The target was a NUDIX domain-containing protein from Clostridia, possibly just one domain of it: MVQVAFYDRAEDSVYKFAVIGAKKDGRWLLCRHGKRNTWECPGGHREAGERIEDTAKRELFEETGAETYVLHPVCAYSCMRNGGEASFGMLYFAQIESLGILPDYEIAEVKCFDELPKEREFWTYPDIQPYLIEKLDSFIEKGLAKE

The starting nanobody, numbered sequentially like the target, was: DVQLVESGGGLVQAGGSLRLSCAASGFTSSSSLMYWGRQAPGKGREWVSGIWVGSGRTAYASSVKGRFTISRDNAKNTLYLQMNNLKPEDTALYYCVKYVDDYLSNGPSVFTVRYWGQGTQVTVSS

Structure prediction before any mutation:
């Protein structure tokens, strides 16, 4: 299975992807890709020439249409399949103030949730992103971002 | 003070071409994204094409892909949209948008704000 571990941070060059837990009006903002019936946090892989923060901003725009927001770096994390190499990601929290038009990309729907379902069938990444949400809840509780 | 000024719109026959410009002034630092949007009469706003300042990556709405080309002149701080093979459906007010980041002094968080131009009208006759 996939194991998730958390770290304070890593060198920018190590990050392969960024994931953003986004909230608007106190509710979680999640994405559904066009051919799926599961939900996920905005995010994706770093592209050539990007710093990981650039990846986060790009993915947040492409997958939600966010226009005005505060972006908080939260922590590094790693994902490792059984016996495989760990891949590193950067976890962000975004407090969204306004959304624009969703670009014509892979995302079919963006939706706000008051509470996130616990069922594995809800999540595109059931072994990863629920643990990221738990980390984000702790980050928010400490008052590092306004509710 | 920050300002975005679009130009290059006009009346053109179907199949024709136009080149739009968006001159940016008063911006001092980092931008993550600039893009062109459009709004046809009586319709909502539509995203047309964007360019990511850091990577230079470009993206296009499916309705314009292959006909429009976005580019940026860093020296002139100007965004361009080359529009070829124009169709009556391309008739709209075209505006540019610039995202600006302001890094918070007490930490690594960044506040991102978008700025709008007033737009330039493109009218494509059949």
């Amino acid at each position: 299975m996939v194991q998730v571990a958390f770290y304070d941070r890593a060198e920018d060059s190590v990050y392969k992807f960024a994931v953003i837990g986004a909230k608007k009006d106190g509710r979680w903002l999640l994405c559904r890709h066009g051919k799926r019936n599961t939900w996920e946090c905005p995010g994706g892989h770093r592209e050539a020439g990007e710093r990981i923060e650039d990846t986060a901003k790009r993915e947040l725009f492409e997958e939600t249409g966010a226009e005005t927001y505060v972006l908080h770096p939260v922590c590094a994390y790693s994902c490792m399949r059984n016996g495989g190499e760990a891949s590193f990601g950067m976890l962000y929290f975004a407090q969204i103030e306004s959304l624009g038009i969703l670009p014509d990309y892979e995302i079919a729907e963006v939706k706000c949730f008051d509470e996130l379902p616990k069922e594995r069938e809800f999540w595109t990444y059931p072994d990863i992103q629920p643990y990221l949400i738990e980390k984000l809840d702790s980050f928010i509780e400490k008052g590092l971002a306004k509710e | 003070d920050v300002q975005l000024v679009e130009s290059g719109g006009g009346l053109v026959q179907a199949g024709g071409s136009l080149r739009l410009s968006c001159a940016a002034s008063g911006f001092t630092s980092s931008s993550s994204l600039m893009y062109w949007g459009r709004q046809a009469p009586g319709k909502g706003r539509e995203w047309v094409s964007g360019i990511w300042v850091g990577s230079g990556r470009t993206a296009y709405a499916s309705s314009v892909k292959g006909r429009f080309t976005i580019s940026r002149d860093n020296a002139k701080n100007t965004l361009y949209l080359q529009m070829n093979n124009l169709k009556p459906e391309d008739t709209a007010l075209y505006y540019c948008v610039k995202y600006v980041d302001d890094y918070l002094s007490n930490g690594p968080s960044v506040f991102t704000v978008r700025y709008w131009g007033q737009g330039t009208q493109v009218t494509v006759s059949s």

Every structure and binding outcome here was predicted by computer rather than measured.

The G54S/S109T substitutions enhanced predicted affinity. In the binder's CDR2, G54 had only grazed target G49, whereas serine brought a hydroxyl that hydrogen-bonded to target D54. In CDR3, threonine kept the old serine's packing and hydrogen bond with target H72. The new bond was a plausible source of the gain, and both changes were carried forward.

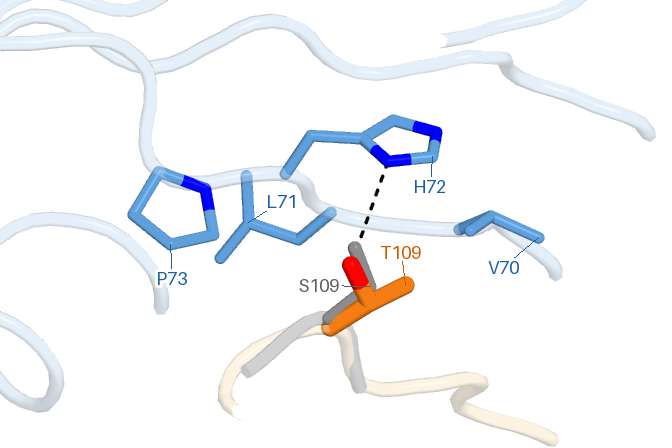
S109T beside target L71, H72 and P73, with the old side chain in gray, the new one in orange and target residues in blue. These views use one predicted model apiece and draw its polar contacts as dashes; some don't hold up in repeat predictions, and the text doesn't count them.

Swapping in S32Y/S105E/P108N/R114P made for a stronger predicted binder. In CDR1, the small S32 had hardly reached target K57, but tyrosine lay against it and hydrogen-bonded to target Y69. In CDR3, N108 kept proline's contact with target P73 and added a hydrogen bond to target R9. P114 gave up a salt bridge to target E67 while packing against E67 and T68, and the binder's framework R45 now paired with E67. Position 105 had no steady contact either way. All four changes joined the running best.

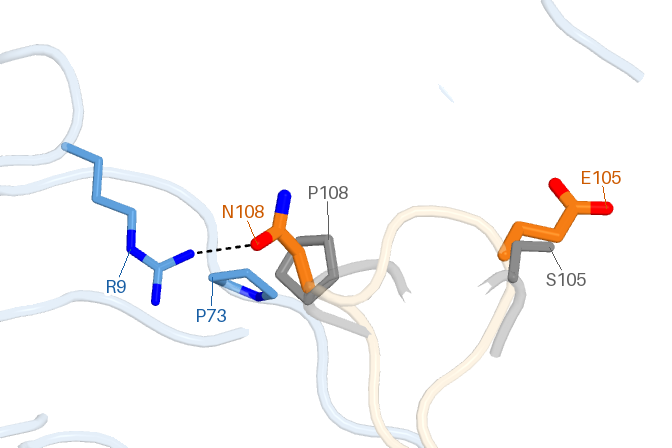
P108N and S105E, shown with target R9 and P73.

For the Y32F/L33G/D101E/Y103L variant, predicted affinity fell sharply against the running best. Lacking the hydroxyl, F32 still touched target K57 but lost the bond to Y69. Glycine abandoned L33's contact with target F61, and leucine in CDR3 lost Y103's packing and hydrogen bond with target E53. E101 preserved a salt bridge to target K57, so the other three changes were likelier causes.

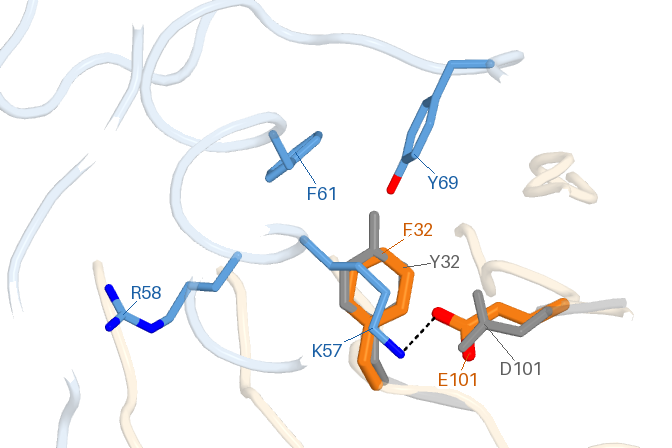
Y32F and D101E near target K57, F61 and Y69.

In the model, Y99H/F111R appeared to improve binding. Both changes lay in CDR3. Histidine kept tyrosine's packing against target F61 and E67, though not its hydrogen bond to the backbone of A66. F111 had rested on target T68 and V70; arginine's long stem still covered V70, while its charged tip reached target E97. That salt bridge may have outweighed the lost contacts, and this variant became the running best.

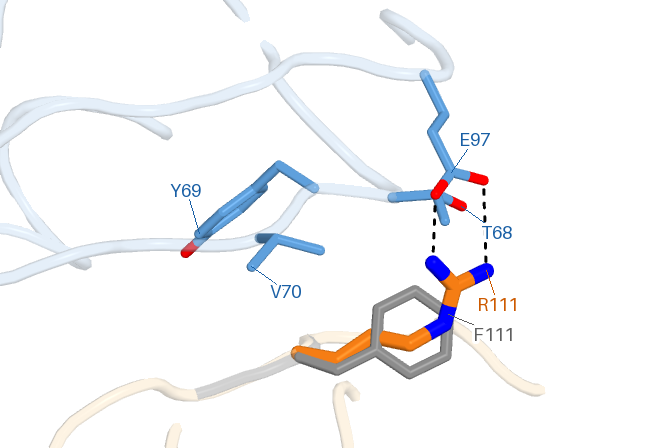
F111R with target T68, V70 and E97.

The call for Y32R/L33P/R57I/V110I was that predicted binding went far down. Neither R32 nor P33 held a steady contact, which cost the CDR1 interactions with target K57, Y69 and F61. In CDR2, isoleucine still touched target E47 but could not replace arginine's salt bridge. I110 kept valine's backbone bond to target L71 and also reached E53, evidently without making up the difference.

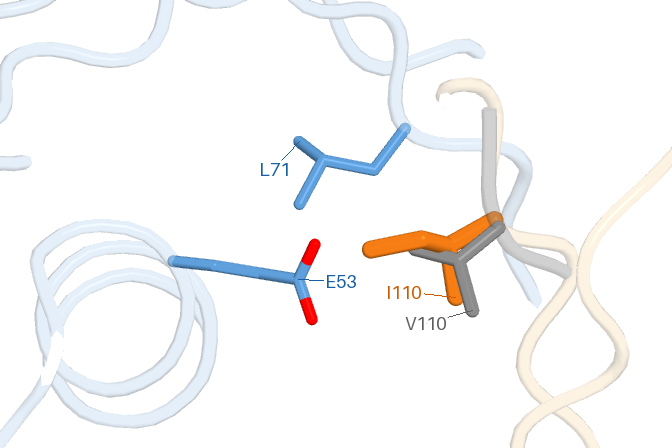
V110I next to target E53 and L71.

Set against the running best, Y32K/P114T was predicted to underperform. Lysine exchanged tyrosine's contacts with target K57 and Y69 for a salt bridge to target D54, and the binder's S54 lost its own bond to that aspartate. T114 hydrogen-bonded to the backbone of target E67 but let go of T68. The new polar contacts seemed a poor trade for the old ones.

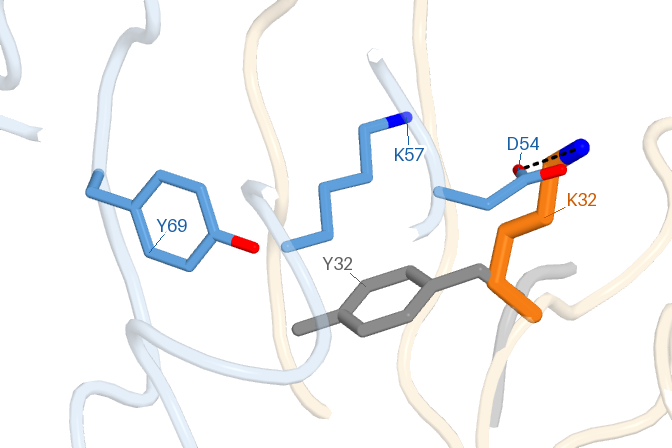
Y32K among target D54, K57 and Y69.

The Y32F/S55G/R111K/T112H substitutions greatly reduced predicted affinity. The model could not place this variant with confidence, so its contacts were unknown. In the running best, these four positions had engaged target K57 and Y69, G49, V70 and E97, and Y69 again, respectively. The Y32 hydroxyl was missing once more, but no single change could be blamed.

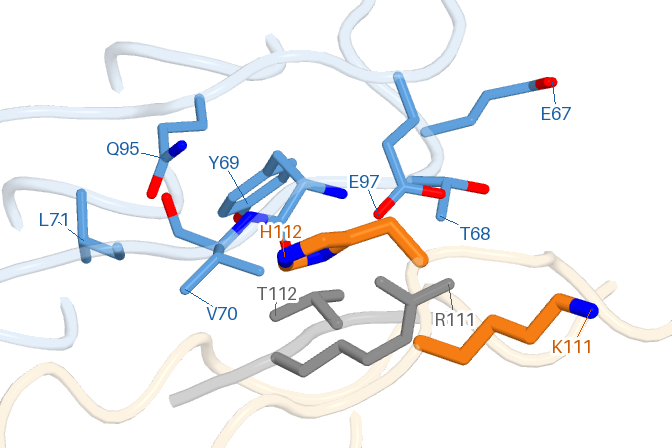
T112H and R111K, laid onto the earlier design's pose, near target Y69, V70 and E97.

With S55G/V110I swapped in, the nanobody ended up a much weaker predicted binder. Glycine removed the CDR2 contact between S55 and target G49. Isoleucine kept the backbone bond to target L71, but its side chain leaned on E53 instead of L71. The binder's Y32 and S54 also lost their contacts, suggesting that even small changes in size could unsettle the wider fit.

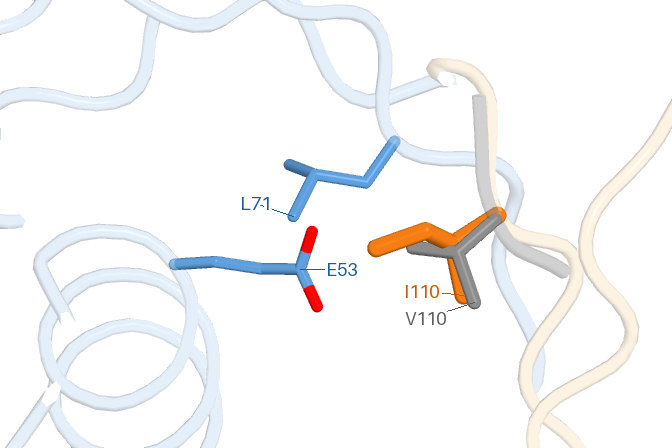
V110I, drawn with target E53 and L71.

For L33W/V113Y, computed affinity dropped below that of the running best. Leucine had touched only target F61, whereas tryptophan spread across R58, F61 and E62 and hydrogen-bonded to the R58 backbone. In CDR3, Y113 settled against target T68, which valine had only brushed. However, the binder's W47 and W52 both came off F61, and S54 lost its hydrogen bond. The added ring probably crowded out useful neighbours.

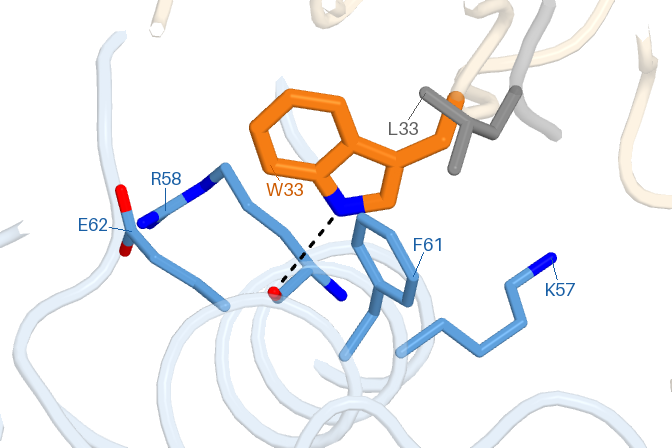
L33W against target R58, F61 and E62.

Y32R/Y103K appeared to impair modelled binding severely. R32 formed salt bridges with target E53 and D54, but sat near the positive R51 and K57 and lost tyrosine's bond to Y69. K103 replaced a ring's packing and hydrogen bond with a salt bridge to target E53. The binder's S54 and N108 lost their hydrogen bonds as well. On this patch of mixed charge, repulsion and lost contacts may have outweighed the salt bridges.

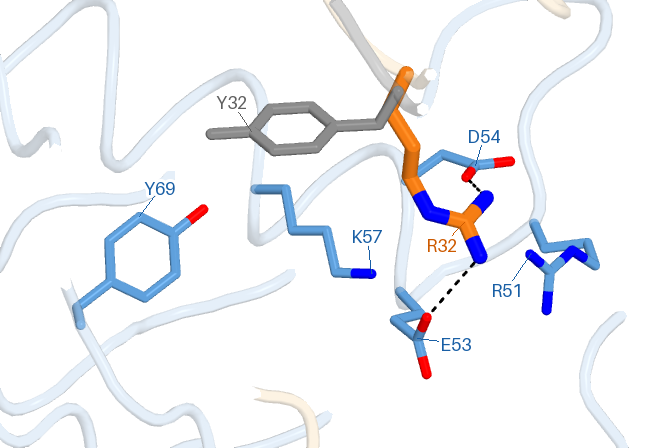
Y32R amid target R51, E53, D54 and K57.

For Y35W/Y103R, the prediction was that binding stayed about flat. In CDR1, tryptophan kept tyrosine's contact with target F61 and extended to target I101. R103 traded tyrosine's contacts with target E53 for a salt bridge, at the price of approaching target R51. A positive charge could therefore be accommodated here, hinting that Y32R had been the larger problem in the previous variant. The running best stayed as it was.

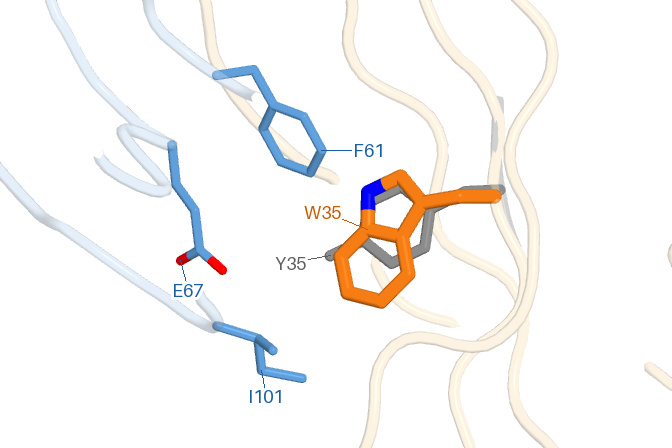
Y35W with target F61, E67 and I101.

W52Q/T109W fell far short of the running best in predicted binding. In CDR2, W52 had covered target R58, F61 and E62, and the smaller, polar glutamine held none of them. W109 left threonine's place on target H72 and merely skimmed F139. The whole binder shifted, and its Y32 and S54 contacts went too. Either the lost ring or the added bulk could have displaced it.

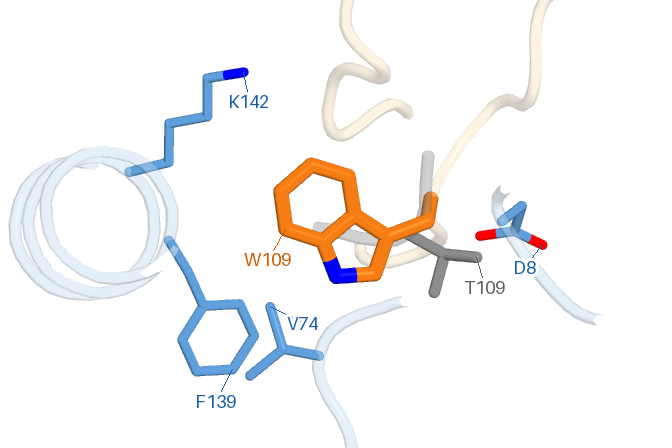
T109W, with the old binder laid onto the new pose, near target V74 and F139.

The Y32P/N108A/R111G/P114K substitutions cut predicted affinity drastically, and no reliable binding arrangement emerged. The first three removed the side chains that had bonded to target Y69, R9 and E97, while the fourth replaced the proline lying on target E67 and T68. Their individual costs could not be separated.

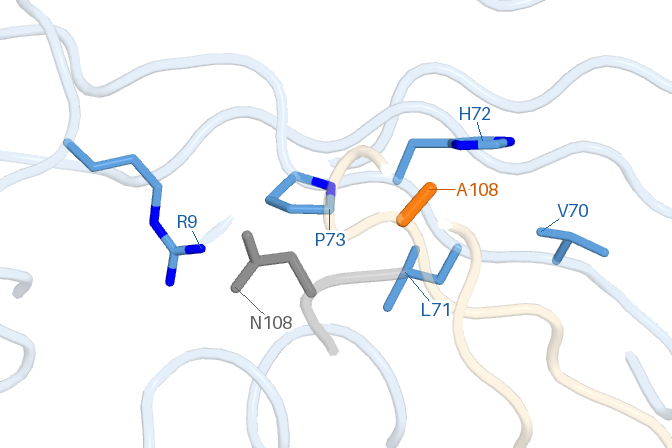
N108A, laid onto the earlier design's pose, beside target R9 and P73.

Swapping in Y32S/H99P/R111F/P114R left a far weaker predicted binder. S32, P99 and R114 made no lasting contact, giving up interactions with target K57, Y69, F61, E67 and T68. F111 lost arginine's salt bridge to target E97 and moved onto E67 and Y69, bonding to the Y69 backbone as T112 did in the running best. That suggested CDR3 had slipped along the target's strand, perhaps because of the new proline.

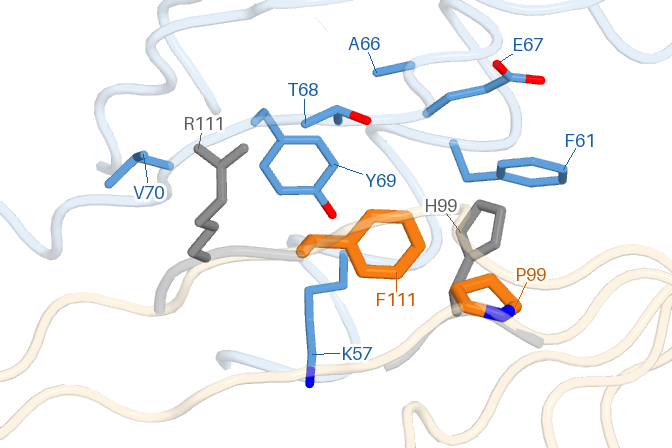
R111F and H99P near target F61, E67 and Y69.

For the L33Y/W52D/S54Y/Y103D variant, predicted affinity plunged, and the model found no convincing placement. L33 and W52 had packed against target F61, S54 had bonded to target D54, and Y103 to target E53. Putting aspartates where rings had met the acidic E62 and E53 plausibly added repulsion, though there were no contacts to confirm it.

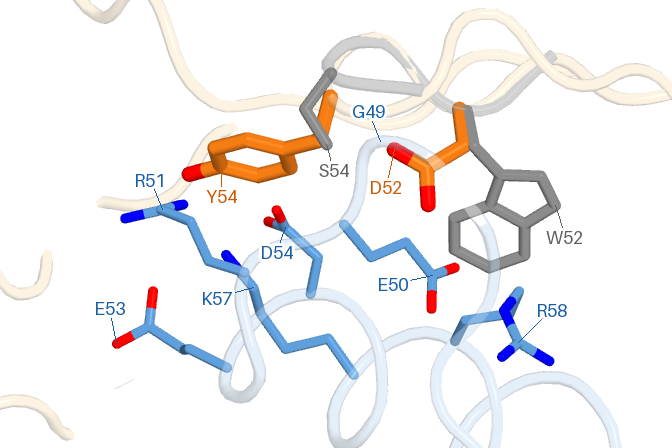
W52D and S54Y, laid onto the earlier design's pose, near target E53, D54 and R58.

R57N/T112W appeared to weaken binding in the model. Asparagine reduced arginine's salt bridge with target E47 to a hydrogen bond, while also removing a positive charge near target R58. W112 kept threonine's packing and backbone bond with target Y69 and reached F61, but the binder's Y32 lost its bond to Y69. The weaker pairing with E47, crowding around Y69, or both could have been responsible.

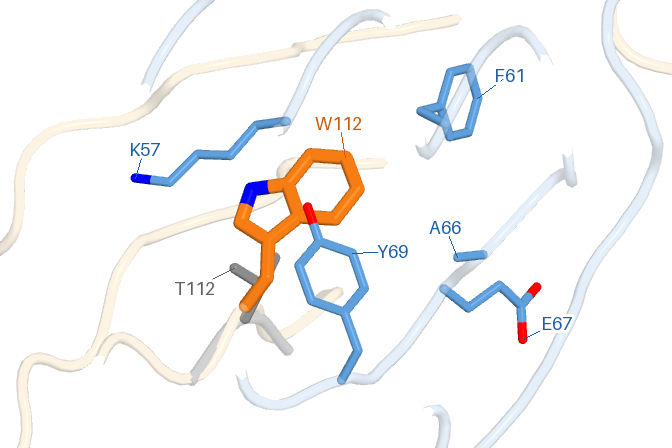
T112W beside target F61 and Y69.

The best design overall thus carried S32Y/G54S/Y99H/S105E/P108N/S109T/F111R/P114 in place of R114. It was predicted to bind far better than the starting nanobody, with a confidently modelled interface.

Its sequence was: DVQLVESGGGLVQAGGSLRLSCAASGFTSSSYLMYWGRQAPGKGREWVSGIWVSSGRTAYASSVKGRFTISRDNAKNTLYLQMNNLKPEDTALYYCVKHVDDYLENGNTVRTVPYWGQGTQVTVSS

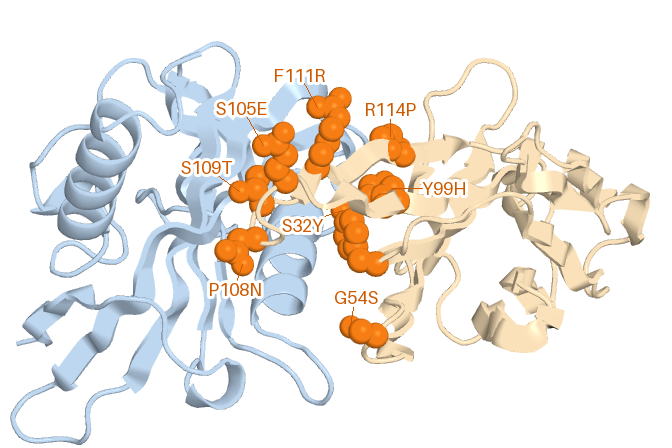
The final complex, with the target in pale blue, the binder in pale orange and side chains that differ from the start as orange spheres.

So what did this target want? Changes always came in groups, so the lessons for single positions were inferences. The predictions favored a cluster of rings and hydrophobic side chains around target F61, supplied by the binder's L33, Y35, W47, W52 and H99. They also favored CDR3 running along the target's strand, with V110 and T112 making backbone bonds to target L71 and Y69. Tyrosine was preferred at binder position 32, where it both packed against target K57 and bonded to Y69; every variant that replaced it fared worse.

Around that core, the predictions favored matched polar partners: small S54 for target D54, N108 for target R9, D101 for target K57, and arginines at 45, 57 and 111 for target E67, E47 and E97. Tryptophan at 35 and arginine at 103 were tolerated together. The changes to avoid, on these predictions, were a positive charge at 32, glycine or proline at 33, loss of W52 or S55, and extra bulk at 33, 110 or 112, or a large ring at 109. New contacts were of little use when they came at the expense of established ones.